Redesigning an antibody Fv against a Hyphomicrobiales plasmid stabilization element

The target is a plasmid stabilization element from Hyphomicrobiales: MAPRVLILPTALDNYRLAVRETARKWSTEQAKAYSRLLRAGFEGIPEAYARVRIKKDERVGNSLFRLYKIEHHYAVYIVVDDSTFVIAAVLHERMDIPAQLRTIERLTDREYAALMGHPRPKS

The starting binder is an antibody Fv: VH: EVQLVQSGAEVKKPGESLKISCKGSGYQFDYIPVGWVRQMPGKGLEWMGDIQPVLGYITYSEKFKVQVTISADKSISTAYLQWSSLKASDTAMYYCARAGVRHRGHPVLAIAYWGQGTLVTVSS VL: DIVMTQTPLSLSVTPGQPASISCRSSQSLVSSNGNNRLHWYLQKPGQSPQLLIYKASNRFSGVPDRFSGSGSGTDFTLKISRVEAEDVGVYYCSQNLHSPQTFGQGTKVEIK

In silico complex, binder last:
Amino acid sequence: MAPRVLILPTALDNYRLAVRETARKWSTEQAKAYSRLLRAGFEGIPEAYARVRIKKDERVGNSLFRLYKIEHHYAVYIVVDDSTFVIAAVLHERMDIPAQLRTIERLTDREYAALMGHPRPKS
Amino acid sequence: EVQLVQSGAEVKKPGESLKISCKGSGYQFDYIPVGWVRQMPGKGLEWMGDIQPVLGYITYSEKFKVQVTISADKSISTAYLQWSSLKASDTAMYYCARAGVRHRGHPVLAIAYWGQGTLVTVSS
Amino acid sequence: DIVMTQTPLSLSVTPGQPASISCRSSQSLVSSNGNNRLHWYLQKPGQSPQLLIYKASNRFSGVPDRFSGSGSGTDFTLKISRVEAEDVGVYYCSQNLHSPQTFGQGTKVEIK
């Protein structure tokens, strides 16, 4: 199967925020261009992983997360079996990446379960 | 619960166009790829392609790339399979399909949810 | 494309007896995580396929424990310890490690 890139709701919100900030600071046209650039970058994750799959960025520690830089952002992703990659966050390059990763870990697990369609308990 | 409900059976003539549908419910439709599987009469299963609606990523099996168009309408949680000009050889059952959830803490990553199928019959 | 070869293509079984189906792939199905991306489906007469076994040996939700899967690399086996009338249908193996995902030809299981 061709490699597949999925995106979780938190990562989608991060991506939308990045595009909205570009529109606010520059223009709607530049925001559209950046949006296309980020989406094309996400598609590059499988090939990038294939080149460097043994070595992980020190900032991810012992987590399942990996980082892929796309212009001024990092796509934070999980590898789920060579051919499936899940984007868990899109973080600006100037953020405190280790701190952000600690914040999103439990949310990533919940969002993955919800997106795959298993029932979510209502409290 | 996850459900995939397909449009009804179709009887068509060669050269006609057709668009069949698959409505997903019980999950966040936009975020998970929906695929299409063909089963010709008396034959096995063939993966045709899939779409992830939120990012607009479409993947085709090379065999089907120029034969069909896969699309989705996120506003109504519906995926489509479309022919511009049907051939008699397009006569088959068509299933929409989705990958499974986690099972006992592990990713399944296999097709676990299937629509009921749409029978397409193309004859003179 | 990865060729998935099932044997036998047809199987008649006396109720209560075991059944075994072989699936061979033209390339290894072992992912970098050590998982075999080989799955088994049952299509009962008139129904959509249903997932039985994922990743070679894991029973999916609701699948009776009389079904078991084994194998690694290129050779895989589905076993039914005691065949019941409800097990009639066509069994397919499938791989989704290599593009495009492919299915075996199917094995029709019938009751004698």

The site joins the target's N-terminal strand, neighboring helices and an acidic turn at D81 and D82. Heavy Y31 covers a hydrophobic patch of target I7, P9, L12 and L115. Salt bridges link heavy D50 to target R4 and light R37 to target D81.

Every structure and binding effect described here is computed, not measured. Numbering is sequential along each chain, and binder residues are marked heavy or light. Each candidate is compared with its parent, the best design so far.

Would light S31→Y/S32→Y/R37→H be a step backward for this binder? Yes, predicted binding worsens sharply. In the parent, light S32 hydrogen-bonds to target D82, while light R37 holds target D81 and S83. The candidate cannot be placed reliably. Two tyrosines may crowd the acidic turn, and histidine lacks arginine's reach and dependable charge.

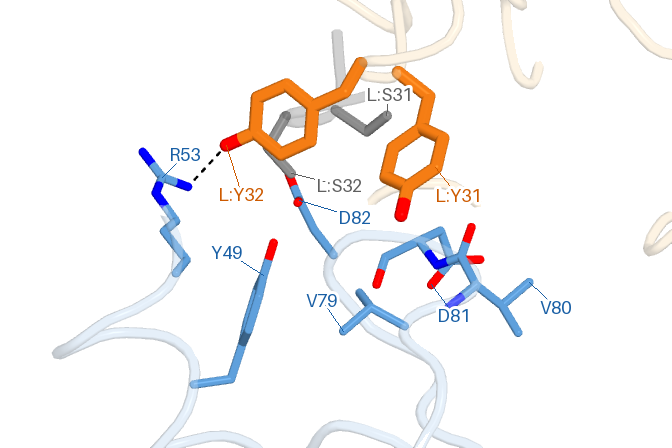
Light S31→Y/S32→Y near target D81 and D82, with old side chains gray, new ones orange and target residues blue. Each close-up shows one of several predicted models, with close polar atoms joined by dashes; the text goes by what most predictions agree on, which may be fewer bonds.

Does heavy P33→E/L109→V with light P100→I help or hurt? It hurts predicted binding badly, and no convincing complex emerges. The parent rests heavy P33 against target R4 and L6, and heavy L109 against target V80 and T84. Glutamate may be poorly tolerated beside that leucine despite the nearby arginine, and valine shortens a hydrophobic side chain.

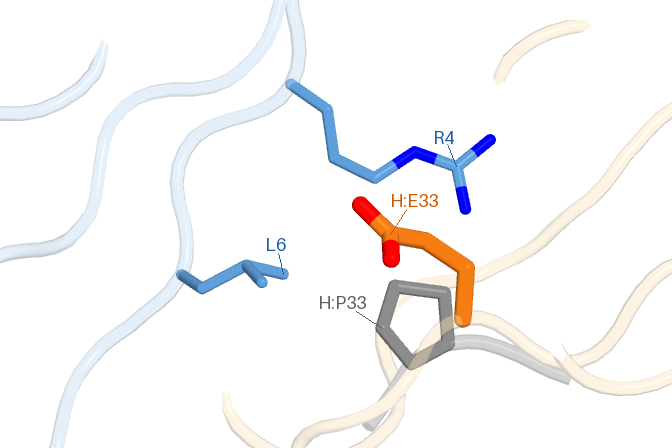
Heavy P33→E beside target R4 and L6, overlaid on the parent's pose.

Should heavy I32→W with light S31→K/Q101→S be avoided? Yes, modelled binding drops steeply. Heavy I32 lies against target L115 in the parent, and light Q101 against target M1. The new contacts are uncertain, but tryptophan may be too large for its space and serine too short.

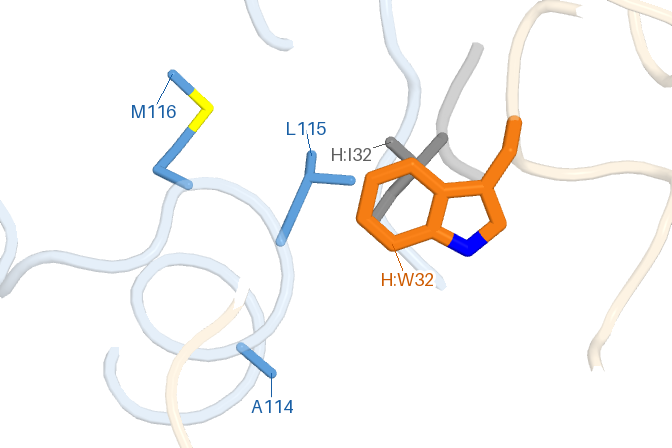
Heavy I32→W beside target A114, L115 and M116.

Would heavy Y31→V/Y57→H/L109→Y be a setback? Yes, a large one is predicted, with no dependable binding geometry. Valine probably cannot span the patch under heavy Y31. The other changes alter the side chain that hydrogen-bonds to the target R39 backbone and add bulk beside target V80, so the blame may be shared.

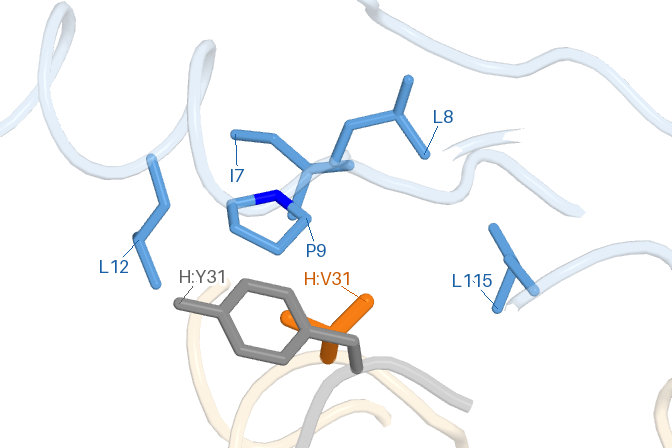
Heavy Y31→V near target I7, P9, L12 and L115.

Does heavy D50→S/G100→F with light N96→H help or hurt? It is predicted to hurt greatly. Serine cannot reproduce the salt bridge from heavy D50 to target R4, and phenylalanine adds a ring where glycine only grazes target M116. Without a trustworthy structure, both remain possible causes.

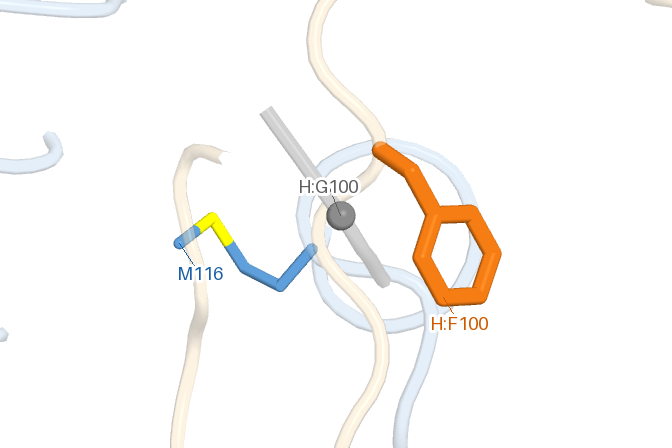
Heavy G100→F beside target M116.

Should heavy Y57→W with light R37→Y/H98→Q be avoided? Yes, computed binding falls far, and the fit becomes uncertain. Heavy Y57 gives up the hydroxyl available to the target R39 backbone, and light R37 gives up the charge that pairs with target D81. Light H98 has no steady contact in this parent, making it a less likely cause.

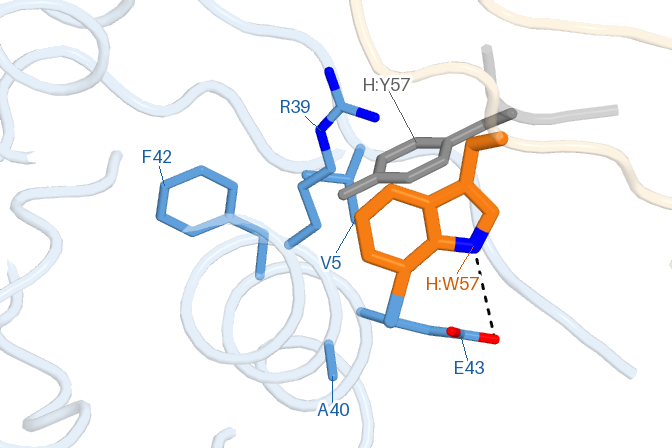
Heavy Y57→W near target R39, F42 and E43.

Would heavy Y57→W with light N33→S/R37→Y be a step backward? Yes, predicted binding is again much worse, with no reliable pose. Light N33 only brushes target V80 and D81 in the parent. Suspicion falls on the two changes shared with the previous candidate, though their effects cannot be separated.

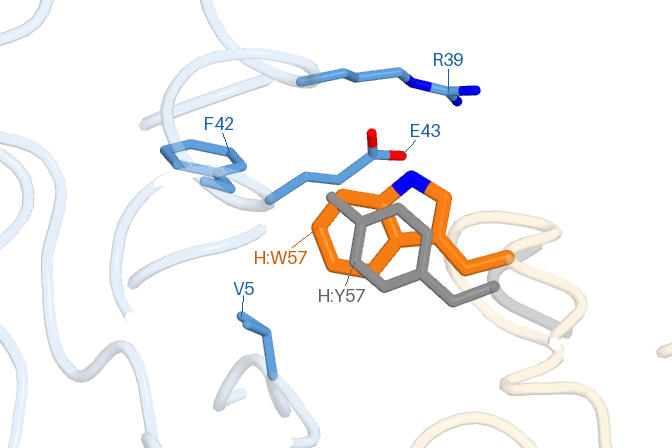
Heavy Y57→W with target V5, R39, F42 and E43.

Does heavy Y57→R with light N35→H/L97→M help or hurt? Neither, as predicted binding stays about level. Heavy R57 trades the hydrogen bond to the target R39 backbone for a salt bridge with target E43. Light H35 loses the hydrogen bond to target D81, and light M97 hardly reaches the target. Gains and losses may cancel, and the parent stays.

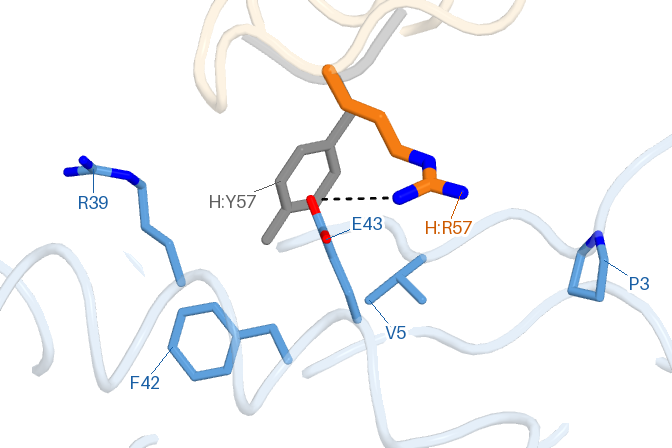
Heavy Y57→R near target R39 and E43.

Should heavy Y31→R/Q52→W with light S31→H be avoided? Yes, expected binding drops heavily, leaving no credible complex. Arginine brings charge to the hydrophobic patch around target I7 and L115. Tryptophan may crowd the strand where heavy Q52 touches target L6 and hydrogen-bonds to the target V5 backbone.

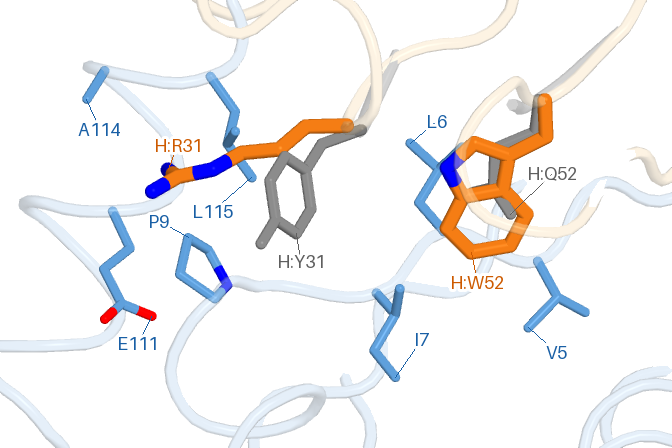
Heavy Y31→R/Q52→W near target V5, L6, I7 and L115, overlaid on the parent's pose.

Would heavy Y57→T/R102→I with light S99→N set the binder back? Yes, modelled binding worsens. Heavy T57 loses the hydrogen bond to target R39 and scarcely reaches target E43. Heavy I102 meets target H118 instead of Y112, and light N99 settles against target A2. Unlike arginine, threonine at heavy 57 offers no replacement bond, which may contribute.

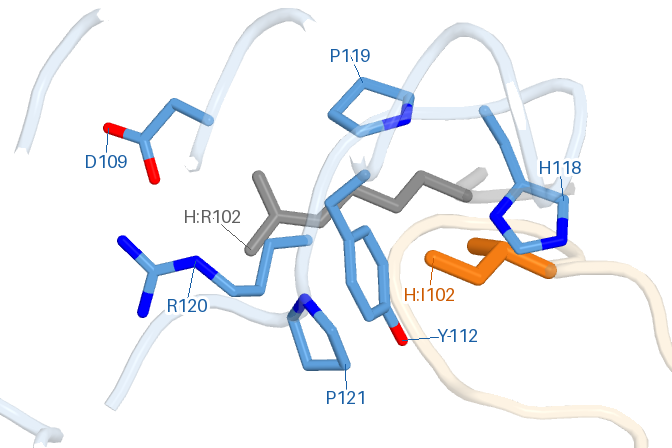
Heavy R102→I near target Y112 and H118.

Does heavy Q28→L with light N33→S/S99→D help or hurt? It helps predicted binding, and this candidate becomes the parent. All three positions go from glancing to closer contact. Heavy L28 packs against target A114 and L115, a nonpolar surface suited to leucine. Light S33 hydrogen-bonds to target D81, and light D99 lies against target M1 and A2. Elsewhere, heavy Y57 gains contact with target V5, while light Q101 slips from target M1. No single change can claim the gain.

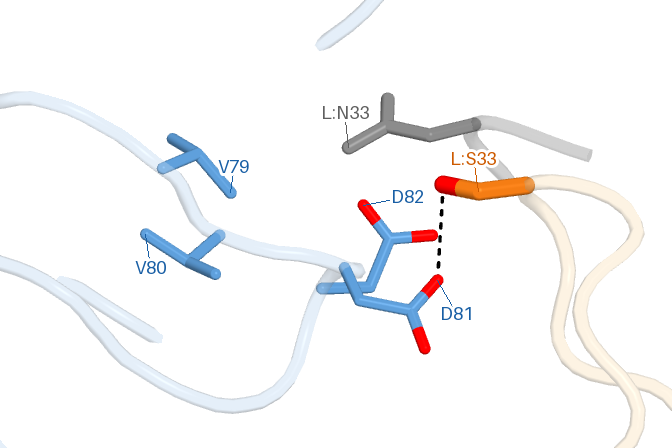
Light N33→S beside target V80, D81 and D82.

Should heavy G26→N/Y27→Q/Q52→F be avoided? Yes, predicted binding falls sharply, and the binder's placement is unclear. Heavy G26 and Y27 only skim target G117, though they may shape their loop. Phenylalanine cannot make the side-chain hydrogen bond from heavy Q52 to target V5, and its ring may not fit.

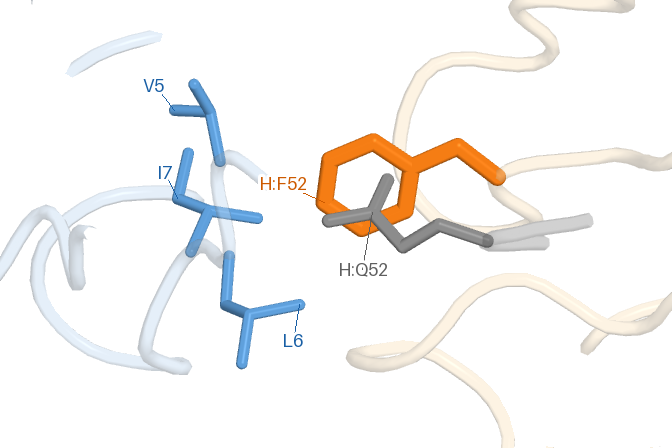
Heavy Q52→F beside target V5, L6 and I7.

Would heavy Q52→N with light R37→Y/H98→Q be a step backward? Yes, computed binding is far worse, with no settled structure. The salt bridge from light R37 to target D81 is again forfeited, and asparagine may fall short of the target V5 backbone. Light H98 bonds to target M1 through its backbone in this parent, which glutamine could in principle also do.

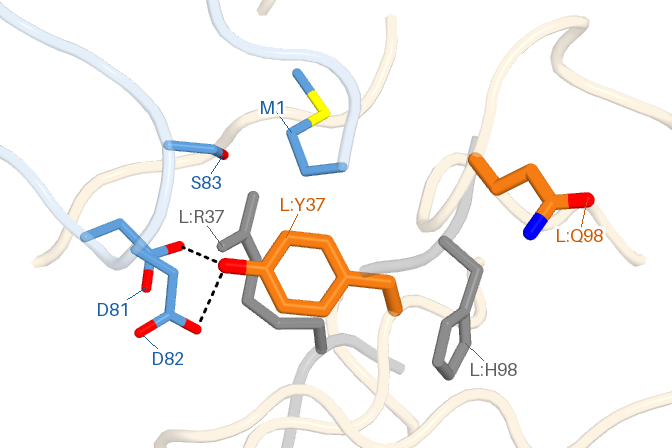
Light R37→Y/H98→Q near target M1, D81 and S83.

Does heavy Y27→N/Y31→V with light D99→I help or hurt? It hurts severely in the prediction, and the new contacts cannot be trusted. Heavy Y31 covers target I7, L8, P9, L12 and L115 in the parent, so shrinking it is a plausible cause. Replacing light D99 beside target M1 and A2 may add to the loss.

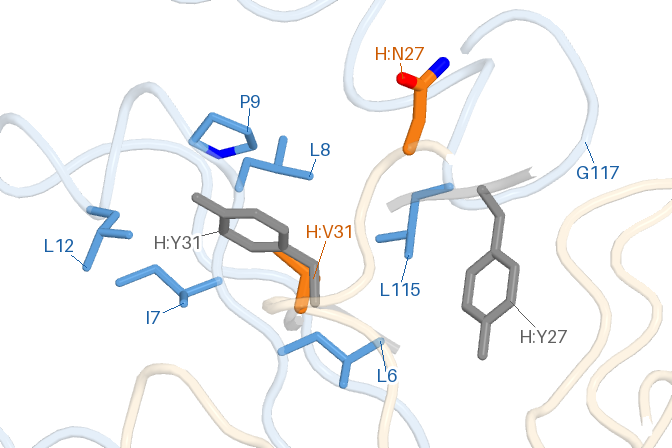
Heavy Y27→N/Y31→V near target I7, P9, L115 and G117.

Should heavy L55→W/R102→L with light S33→Y be avoided? Yes, modelled binding drops a long way. The parent fits heavy L55 against target I7, heavy R102 against target M116 and light S33 against target D81. Two large rings may overfill their spaces, although no reliable model confirms this.

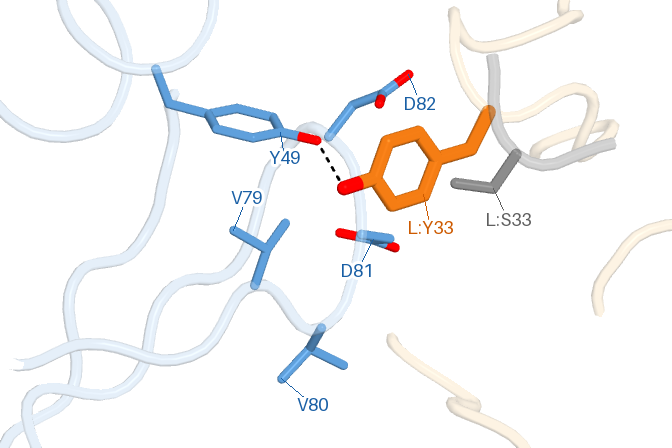
Light S33→Y near target V80, D81 and D82.

Would heavy V54→A/G56→E with light Q101→Y be a step backward? No, it is a predicted step forward, and it becomes the parent. Where light Q101 only grazes target M1, tyrosine packs against target R4 and hydrogen-bonds to it. Light D99 gains a salt bridge to the same arginine, and light L97 and H98 form new hydrogen bonds to the backbone of target A2 and M1, respectively.

Meanwhile, heavy A54 loosens the contact with target L12, heavy E56 remains at the fringe of target R39, and heavy Q52 loses its bond to target V5. Fuller engagement of target R4 is the likeliest explanation for the gain, but the tyrosine is not tested alone.

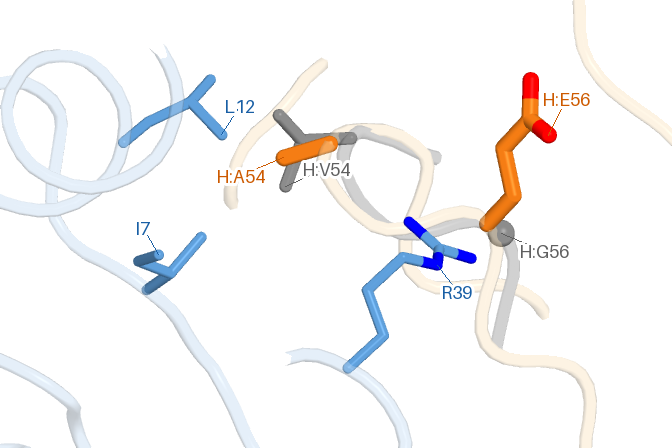
Heavy V54→A/G56→E near target I7, L12 and R39.

Does heavy I32→L/V101→L with light L97→F help or hurt? Neither, since expected binding is about the same, and the parent stays. Heavy L32 eases away from target L115, while heavy L101 shifts onto it from target G117, perhaps compensating. Light F97 keeps the contact with target M1 and the backbone bond to target A2.

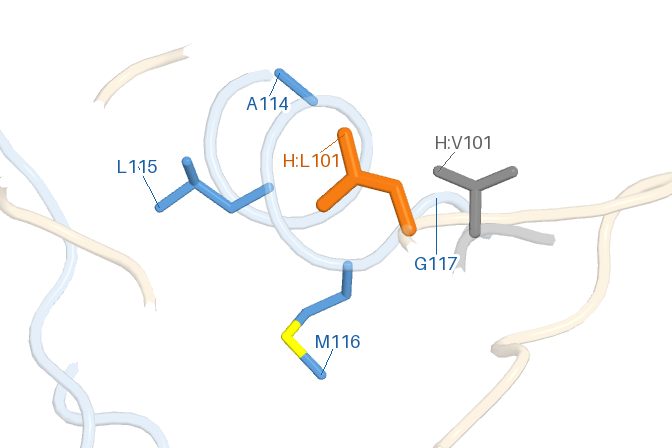
Heavy V101→L near target L115, M116 and G117.

The best design carries heavy Q28→L/V54→A/G56→E and light N33→S/S99→D/Q101→Y, and is predicted to bind far better than the start: VH: EVQLVQSGAEVKKPGESLKISCKGSGYLFDYIPVGWVRQMPGKGLEWMGDIQPALEYITYSEKFKVQVTISADKSISTAYLQWSSLKASDTAMYYCARAGVRHRGHPVLAIAYWGQGTLVTVSS VL: DIVMTQTPLSLSVTPGQPASISCRSSQSLVSSSGNNRLHWYLQKPGQSPQLLIYKASNRFSGVPDRFSGSGSGTDFTLKISRVEAEDVGVYYCSQNLHDPYTFGQGTKVEIK

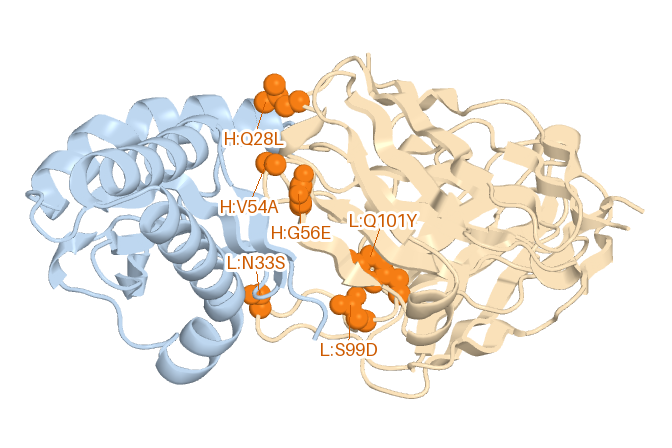
The final complex, with the target pale blue, the binder pale orange and side chains that differ from the start as orange spheres.

What does this target want from a binder? The predictions favor hydrophobic cover on the heavy side: a broad aromatic at heavy 31 over target I7, P9, L12 and L115, with aliphatic side chains at heavy 28, 32 and 55, and leucine at heavy 109 against target V80. Heavy 57 seems to need length and a polar tip to engage target R39 or E43, which tyrosine or arginine supplies.

They also favor matched partners for the target's charges. Target R4 is met by aspartates at heavy 50 and light 99 and by tyrosine at light 101. The acidic turn at target D81 and D82 is met by light R37 and small polar side chains at light 31, 32, 33 and 35.

The predictions disfavor candidates that remove either original salt bridge, replace heavy Y31 with valine or arginine, or put rings at heavy 32, 52 or 55 or light 31 to 33. Because every change comes in a group, these preferences are inferences, best supported where the pattern repeats, as at heavy Y31, heavy Q52 and light R37.